# Designing a nanobody against the thiamine biosynthesis protein ThiS

ThiS is a small sulfur carrier in thiamine biosynthesis, and the version targeted here came from the Bacillaceae. Its binding site combined strands near the N terminus, the end of a helix and neighboring loops.

Target sequence: MMIQLNGRKITVDNGITTVQKLLEAYQLDNRIVIVEKNKEIIDKSNYTDEQLQENDVVELVHFVGGG

Starting nanobody: QVQLQESGGGLVMTGGSLRLSCAVSGRTSDSGVDAWFRQAPGKEREFVSGMLVRADVTYSADSVKDRFTISRDKTKNTVYLQMNSLKPEDTAVYYCAAAKYLFLLIQEDESDFDYWGQGTQVTVSS

Here is the predicted structure of the unmutated complex.
């Protein structure tokens, strides 16, 4: 499956099918992030249910915390 | 530390295929990125394709994305580059590289990679 992540096309395995799984692949699942999919902000409570689809446009804004 | 050894290079005709292999040893972390780079004569080394160590996420340079596929065999600690529909402009020394940590969503600058193989020559004849 191909999606756009922060302006770049990437290929994800079929097992990476949700926003939660995408965050886990990047080890961001325990970080403070803002997730926008197709210009809609996805609430953290919905990460496990929010499906990824071919050609989805995803933006991740994460805070690199020393704190 | 991490050691990388490329193999599978050689001479191939235009339109042909090759599969490069990169044997990885000494890895102590699964949080990085493996990648292929190449350097043609007289040119700077350029990114070809990358893959997260921990997950099946891949990305490739636009010039090769429909022809080259990065993959790995988890049981053999080996990274592959399947090169199809080869062209003379693909002639280069191909390098396997590894970044110890993932600190960008897309790592494709050679300065972001910590470990490098010795390279394997690929020559595509017309």
């Amino acid at each position: 499956m191909m999606i756009q992540l922060n302006g770049r096309k990437i290929t994800v395995d079929n097992g990476i099918t949700t926003v939660q799984k995408l965050l886990e692949a990047y080890q961001l699942d325990n970080r403070i992030v803002i997730v926008e999919k197709n210009k809609e902000i996805i609430d953290k409570s919905n990460y496990t249910d929010e499906q990824l689809q071919e050609n989805d446009v995803v933006e991740l804004v994460h805070f690199v915390g020393g704190g | 530390q991490v050691q990388l050894q490329e193999s599978g290079g050689g001479l191939v005709m235009t339109g042909g295929s090759l599969r490069l292999s990169c044997a990885v040893s000494g890895r102590t972390s699964d949080s990085g990125v493996d990648a292929w780079f190449r350097q043609a004569p007289g040119k700077e080394r350029e990114f070809v394709s990358g893959m997260l160590v921990r997950a099946d996420v891949t990305y490739s340079a636009d010039s090769v994305k429909d022809r080259f596929t990065i993959s790995r065999d988890k049981t053999k600690n080996t990274v592959y580059l399947q090169m199809n529909s080869l062209k003379p402009e693909d002639t280069a020394v191909y390098y396997c590289a590894a970044a110890k940590y993932l600190f960008l969503l897309i790592q494709e600058d050679e300065s972001d990679f910590d470990y490098w193989g010795q390279g394997t020559q690929v020559t595509v004849s017309s």

All structures and outcomes were computed, and none came from measurement. Residues are numbered sequentially along each chain, not by an antibody scheme. Every mutation was in the binder, and each mutant was built from and compared with the running best, initially the starting nanobody.

## 1. Y59N, L105F and I106E

Binder Tyr59 had rested against target Ile10, and binder Ile106 against target Arg8. Binder Leu105 had nestled among target Leu5, Asn6, Tyr26 and Leu60. With all three mutations included, the binder was predicted to fall far below the running best. No reliable pose emerged. Lost hydrophobic packing or crowding may have been responsible.

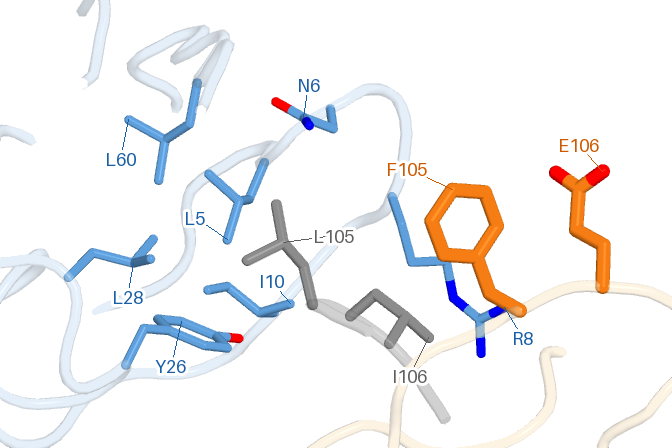
L105F and I106E are overlaid on the earlier pose, with old side chains gray, new ones orange and target residues, including Arg8 and Tyr26, blue. Here and below, any dashes link polar atoms that lie close in one sampled model; the discussion ignores those that don't recur across predictions.

## 2. L52F, A55P and D56E

In the binder's CDR2 loop, Leu52 had touched target Tyr26, Ala55 had touched target Ala25, and Asp56 had shared a backbone hydrogen bond with target Asp13. These mutations likely made a far poorer binder. The new contacts were uncertain, although proline, which restricts the backbone, could have distorted the loop.

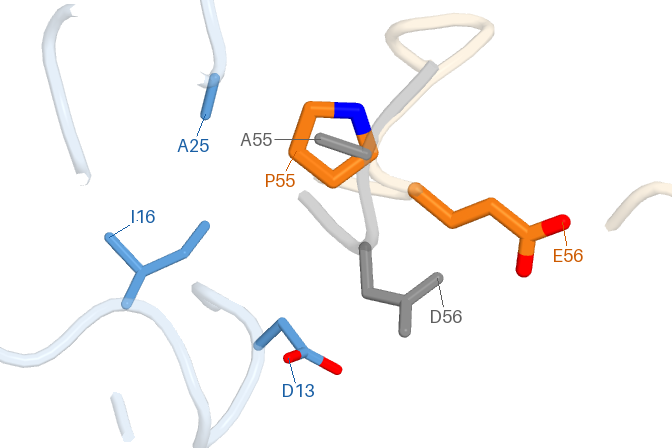
D56E and A55P are shown with target Asp13, Ile16 and Ala25.

## 3. L52W, D56N and L102F

Binder Leu52 and Leu102, the latter in CDR3, had both contacted target Tyr26, while binder Asp56 adjoined target Asp13. The computed verdict was strongly detrimental. The binder could not be placed with confidence, perhaps because two larger rings crowded the same tyrosine.

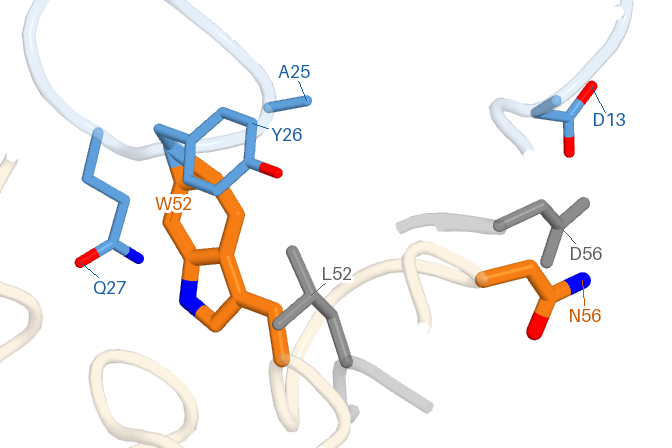
D56N and L52W appear with target Asp13 and Tyr26.

## 4. A55N, T58L and E108D

Binder Ala55 had met target Ala25, binder Thr58 had paired backbones with target Thr11, and binder Glu108 had formed a salt bridge with target Arg8. This mutant was predicted to bind far less strongly. Its pose was unresolved. The shorter aspartate might have reached the arginine poorly, but no mutation was isolated.

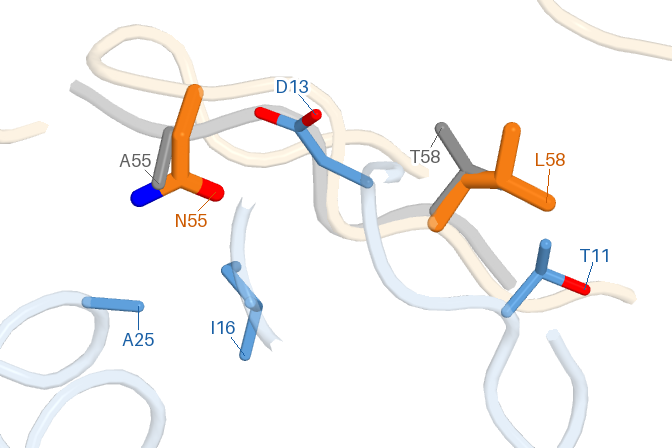
T58L and A55N are shown with target Thr11 and Ala25.

## 5. L52A, R54S and V57W

In CDR2, Leu52 had contacted target Tyr26, Arg54 target Gln27, and Val57 target Ile10 and Tyr26. Carrying these mutations, the binder was expected to underperform the running best by a wide margin. No dependable pose was found. Two truncations may have removed packing, while tryptophan may have overfilled the valine's space.

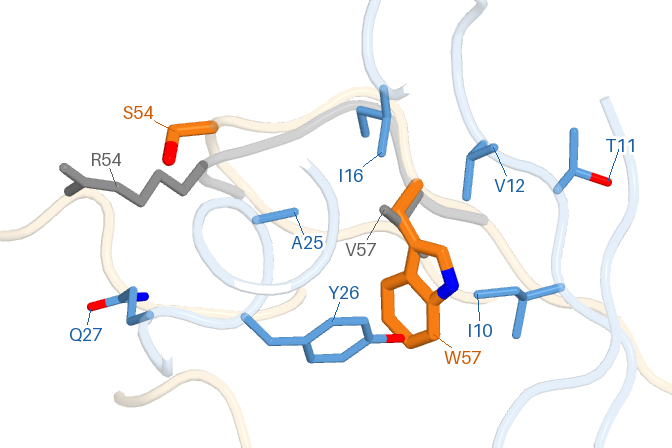
V57W and R54S are overlaid on the earlier pose near target Ile10, Tyr26 and Gln27.

## 6. A55S

Binder Ala55 had lain against Ala25 in the target helix. Serine here gave a poorer predicted binder. It kept the contact and added a hydrogen bond to the backbone of target Ala25, but the backbone bond between binder Asp56 and target Asp13 disappeared. The new bond apparently did not repay that loss in this background.

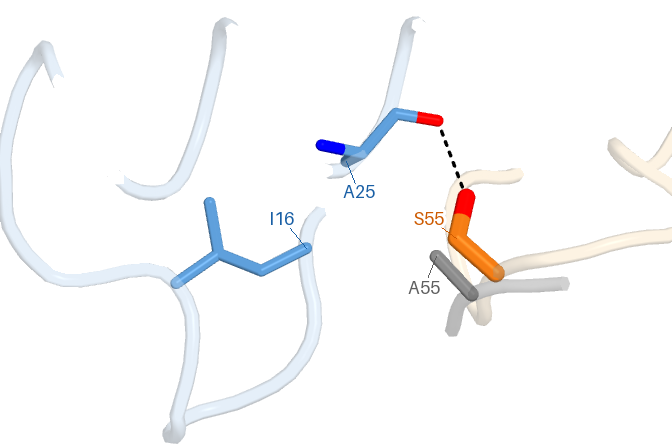
A55S is shown beside target Ile16 and Ala25.

## 7. D56R, V57H and L105V

Binder Asp56 had adjoined target Asp13, while binder Val57 and Leu105 had covered nonpolar surface around target Tyr26. The mutant was computed to be severely impaired. It had no trustworthy pose. A polar histidine and a shorter valine could each have weakened the hydrophobic packing.

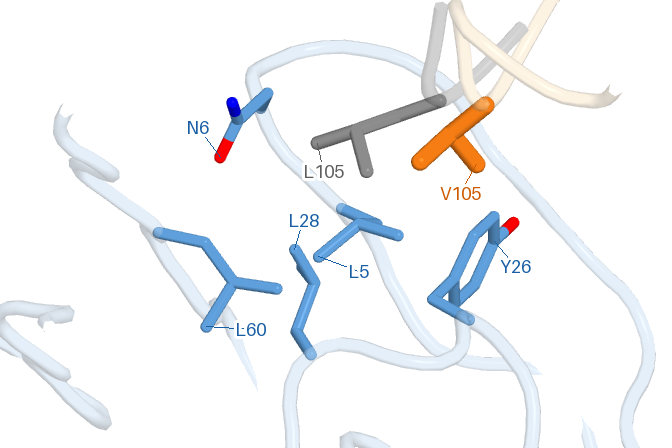
L105V is overlaid on the earlier pose among target Leu5, Tyr26 and Leu60.

## 8. T58V, I106S and E108R

Binder Thr58 had bonded to target Thr11, and binder Ile106 and Glu108 had both engaged target Arg8. Modelled binding was much weaker. Contacts could not be assigned, but reversing the charge at position 108 plausibly turned attraction into repulsion.

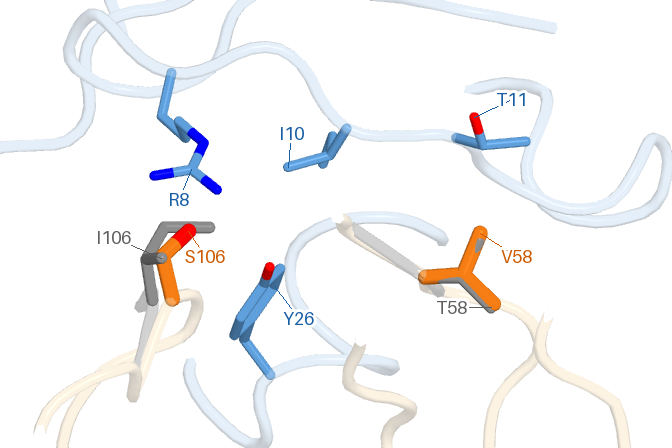
I106S and T58V are overlaid on the earlier pose near target Arg8 and Thr11.

## 9. I106L

Binder Ile106 had leaned on target Arg8. With I106L present, the binder was predicted to trail the running best. Leucine still touched the arginine, but neighboring binder Leu105 lost contact with target Leu5. Moving the side chain's branch point may have disturbed the local CDR3 fit.

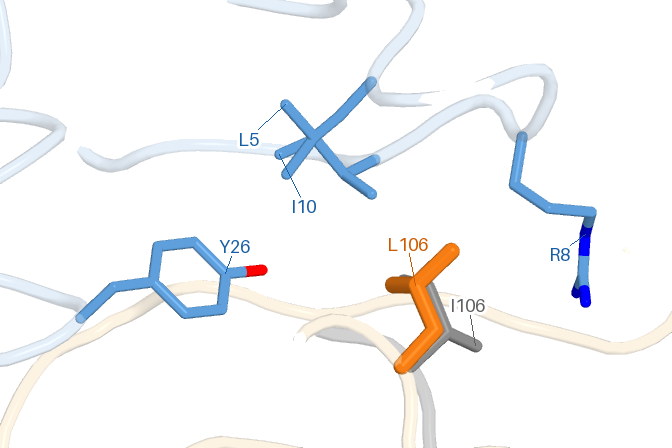
I106L appears with target Leu5, Arg8 and Ile10.

## 10. L105Y

Binder Leu105 had sat among target Leu5, Asn6, Tyr26 and Leu60, its backbone hydrogen-bonded to that tyrosine. L105Y likely made a far poorer binder. This mutation alone left no convincing pose, suggesting that the largely nonpolar pocket could not accommodate a bigger ring with a polar tip.

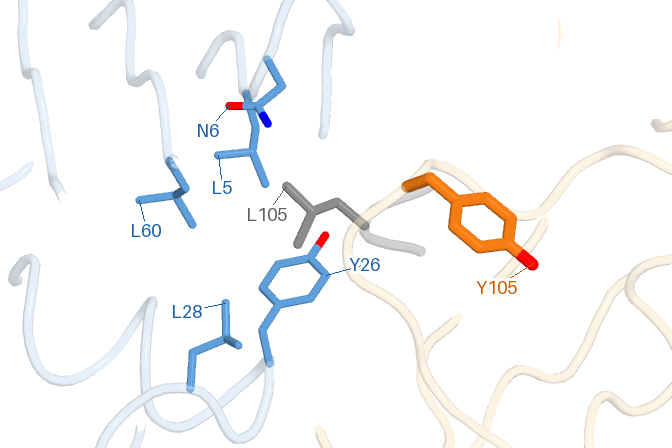
L105Y is overlaid on the earlier pose among target Leu5, Tyr26 and Leu60.

## 11. I106Y

Binder Ile106 had offered target Arg8 only packing. The computed effect of tyrosine was inconsequential. It hydrogen-bonded to the backbones of target Leu5 and Arg8 and lay against target Arg8 and Ile10. However, binder Val57 lost target Ile10, and binder Leu105 lost its bond to target Tyr26, so gains and losses may have cancelled. The starting nanobody remained the running best.

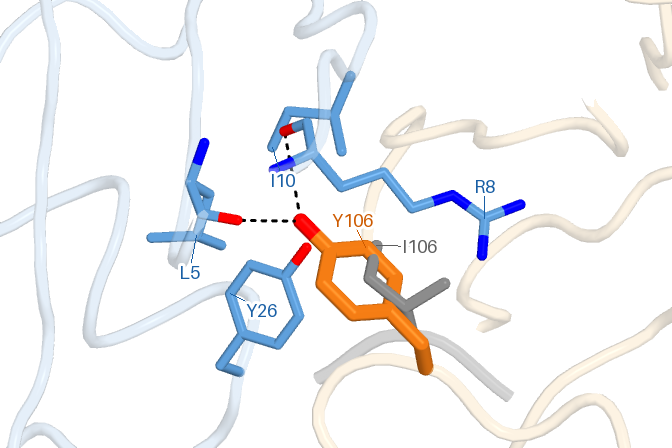
I106Y is shown with target Leu5, Arg8, Ile10 and Tyr26.

## 12. L52A

Binder Leu52 had pressed against target Tyr26. The alanine mutant was predicted to bind far less strongly. No reliable pose remained, probably because a methyl group could not replace leucine's packing against the ring. This loss alone could have accounted for mutant 5.

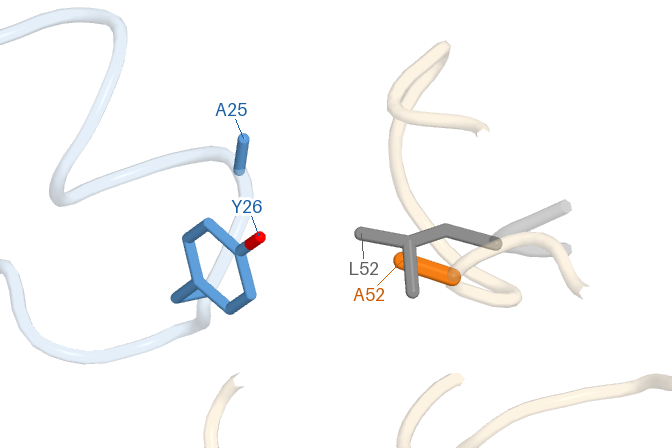
L52A appears beside target Ala25 and Tyr26.

## 13. S31E, D56R and Y101E

Binder Ser31, in CDR1, had grazed target Gln27, and binder Tyr101 had lacked a steady partner. Binder Asp56 had held its negative charge near target Asp13. With these mutations, the binder was expected to outbind the running best, and it took that place.

Binder Arg56 kept the backbone bond and packing without the like-charge pairing, while binder Glu31 and Glu101 gained no contacts. Relief of repulsion was the likeliest explanation, although D56R was never tested alone and had not rescued mutant 7.

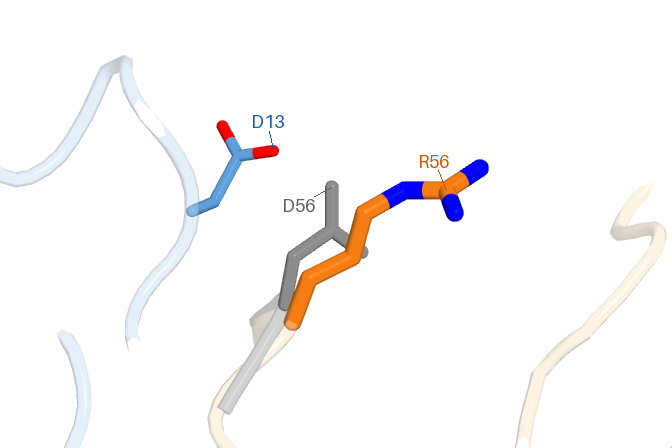
D56R is shown with target Asp13.

## 14. R54G, T58Q and L104Q

Binder Arg54 had touched target Gln27, binder Thr58 had paired with target Thr11, and binder Leu104 had made no lasting contact. The result was a much poorer predicted binder. Its placement was uncertain. Introducing flexible glycine and removing strand-favoring threonine may have loosened CDR2.

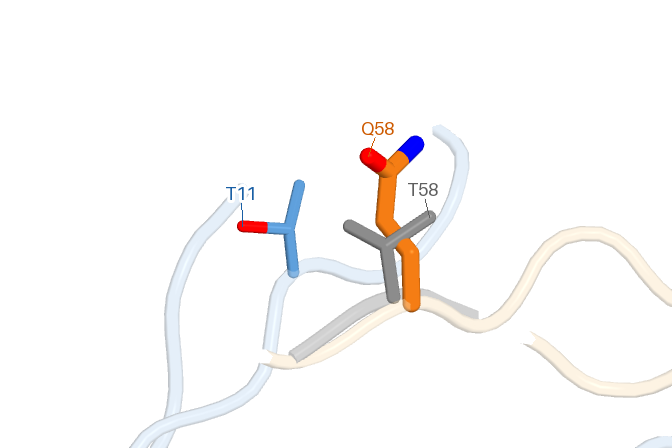
T58Q is shown with target Thr11.

## 15. I106Y

Binder Ile106 had still contacted target Arg8 in the design carrying S31E, D56R and Y101E. The computed verdict on tyrosine was beneficial, and this mutant became the running best.

The ring lay against target Arg8 and Ile10, and the residue bonded to the backbone of target Leu5. Binder Glu31 gained a hydrogen bond to target Gln27, although binder Val57 and Leu105 gave up some contacts. Since I106Y had been neutral in mutant 11, its benefit apparently depended on the intervening mutations.

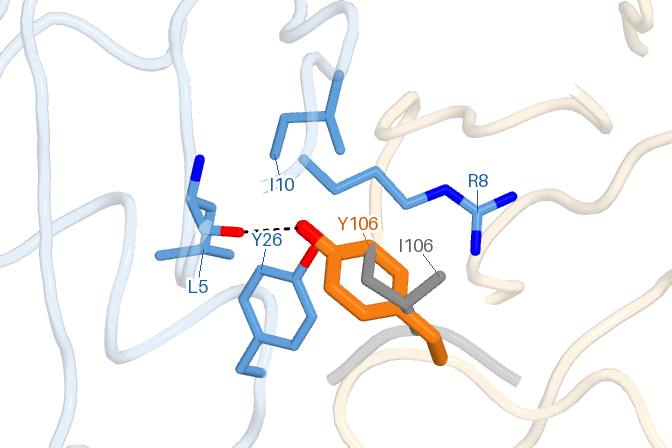
I106Y appears with target Leu5, Arg8, Ile10 and Tyr26.

## 16. E31N, A55S and L104S

Binder Glu31 had touched and bonded to target Gln27, binder Ala55 had met target Ala25, and binder Leu104 had lacked a steady partner. The mutant was predicted to bind more strongly and became the running best.

Binder Asn31 kept the bond, and binder Ser55 added one to the backbone of target Ala25. Binder Val57 regained target Ile10, while binder Ser104 stayed unengaged. As in mutant 6, binder position 56 lost its backbone bond to target Asp13. Because A55S alone had been unfavorable there, the background or accompanying mutations probably mattered, but the contacts did not settle which.

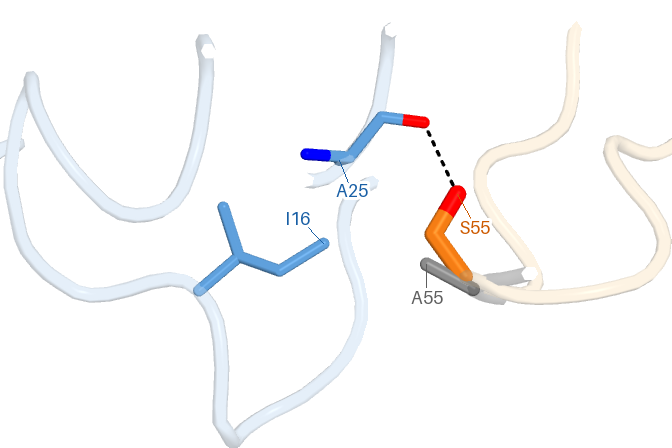
A55S appears beside target Ile16 and Ala25.

## 17. L105T

Binder Leu105 had remained against target Leu5, Asn6 and Tyr26. With L105T included, the binder was predicted to fall far short of the running best. Threonine still touched target Leu5 and Tyr26 and hydrogen-bonded to target Asn6, while binder Val57 lost target Val12. The polar bond probably could not compensate for burying less nonpolar surface.

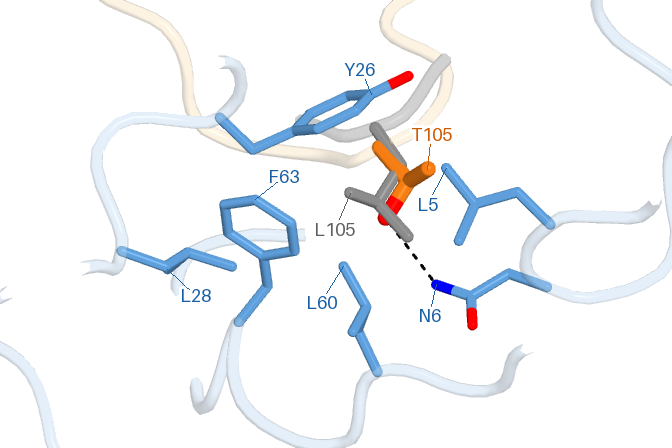
L105T is shown among target Leu5, Asn6, Tyr26 and Leu60.

## The final design and what ThiS wants from a binder

Mutant 16 was the overall best, with predicted binding far better than that of the starting nanobody. It carried S31N, A55S, D56R, Y101E, L104S and I106Y.

Final sequence: QVQLQESGGGLVMTGGSLRLSCAVSGRTSDNGVDAWFRQAPGKEREFVSGMLVRSRVTYSADSVKDRFTISRDKTKNTVYLQMNSLKPEDTAVYYCAAAKELFSLYQEDESDFDYWGQGTQVTVSS

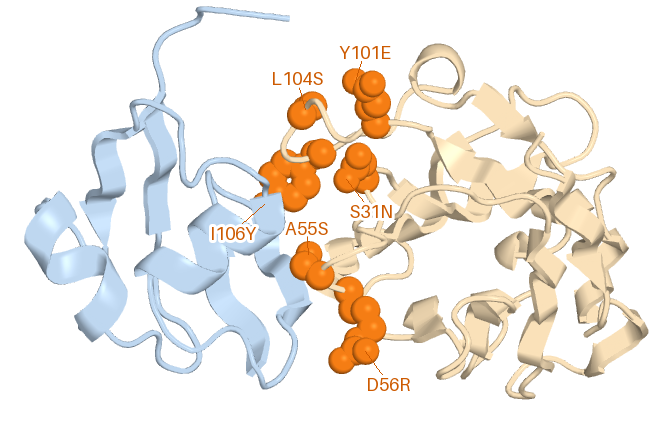
The final complex is shown with the target pale blue, the binder pale orange and side chains that differ from the start as orange spheres.

The predictions favored a hydrophobic cluster of binder Leu52, Val57, Leu102 and Leu105 around target Tyr26. Single mutations supported leucine most directly at positions 52 and 105. Along the target strand, binder Thr58 paired with target Thr11, while binder Ser60, Tyr106 and Glu108 engaged target Arg8.

At the margins, the favored design had complementary charges, with salt bridges from binder Arg56 to target Asp13 and from binder Glu108 to target Arg8, though both positions were only varied alongside others. Binder Tyr106 and Ser55 offered hydroxyl groups to the target backbone, but were favored only in combination with other mutations.

The predictions argued against truncating binder Leu52, placing a bulky aromatic or small polar residue at 105, or using leucine at 106. More tentatively, they disfavored crowding target Tyr26 and setting like charges beside target Asp13 or Arg8.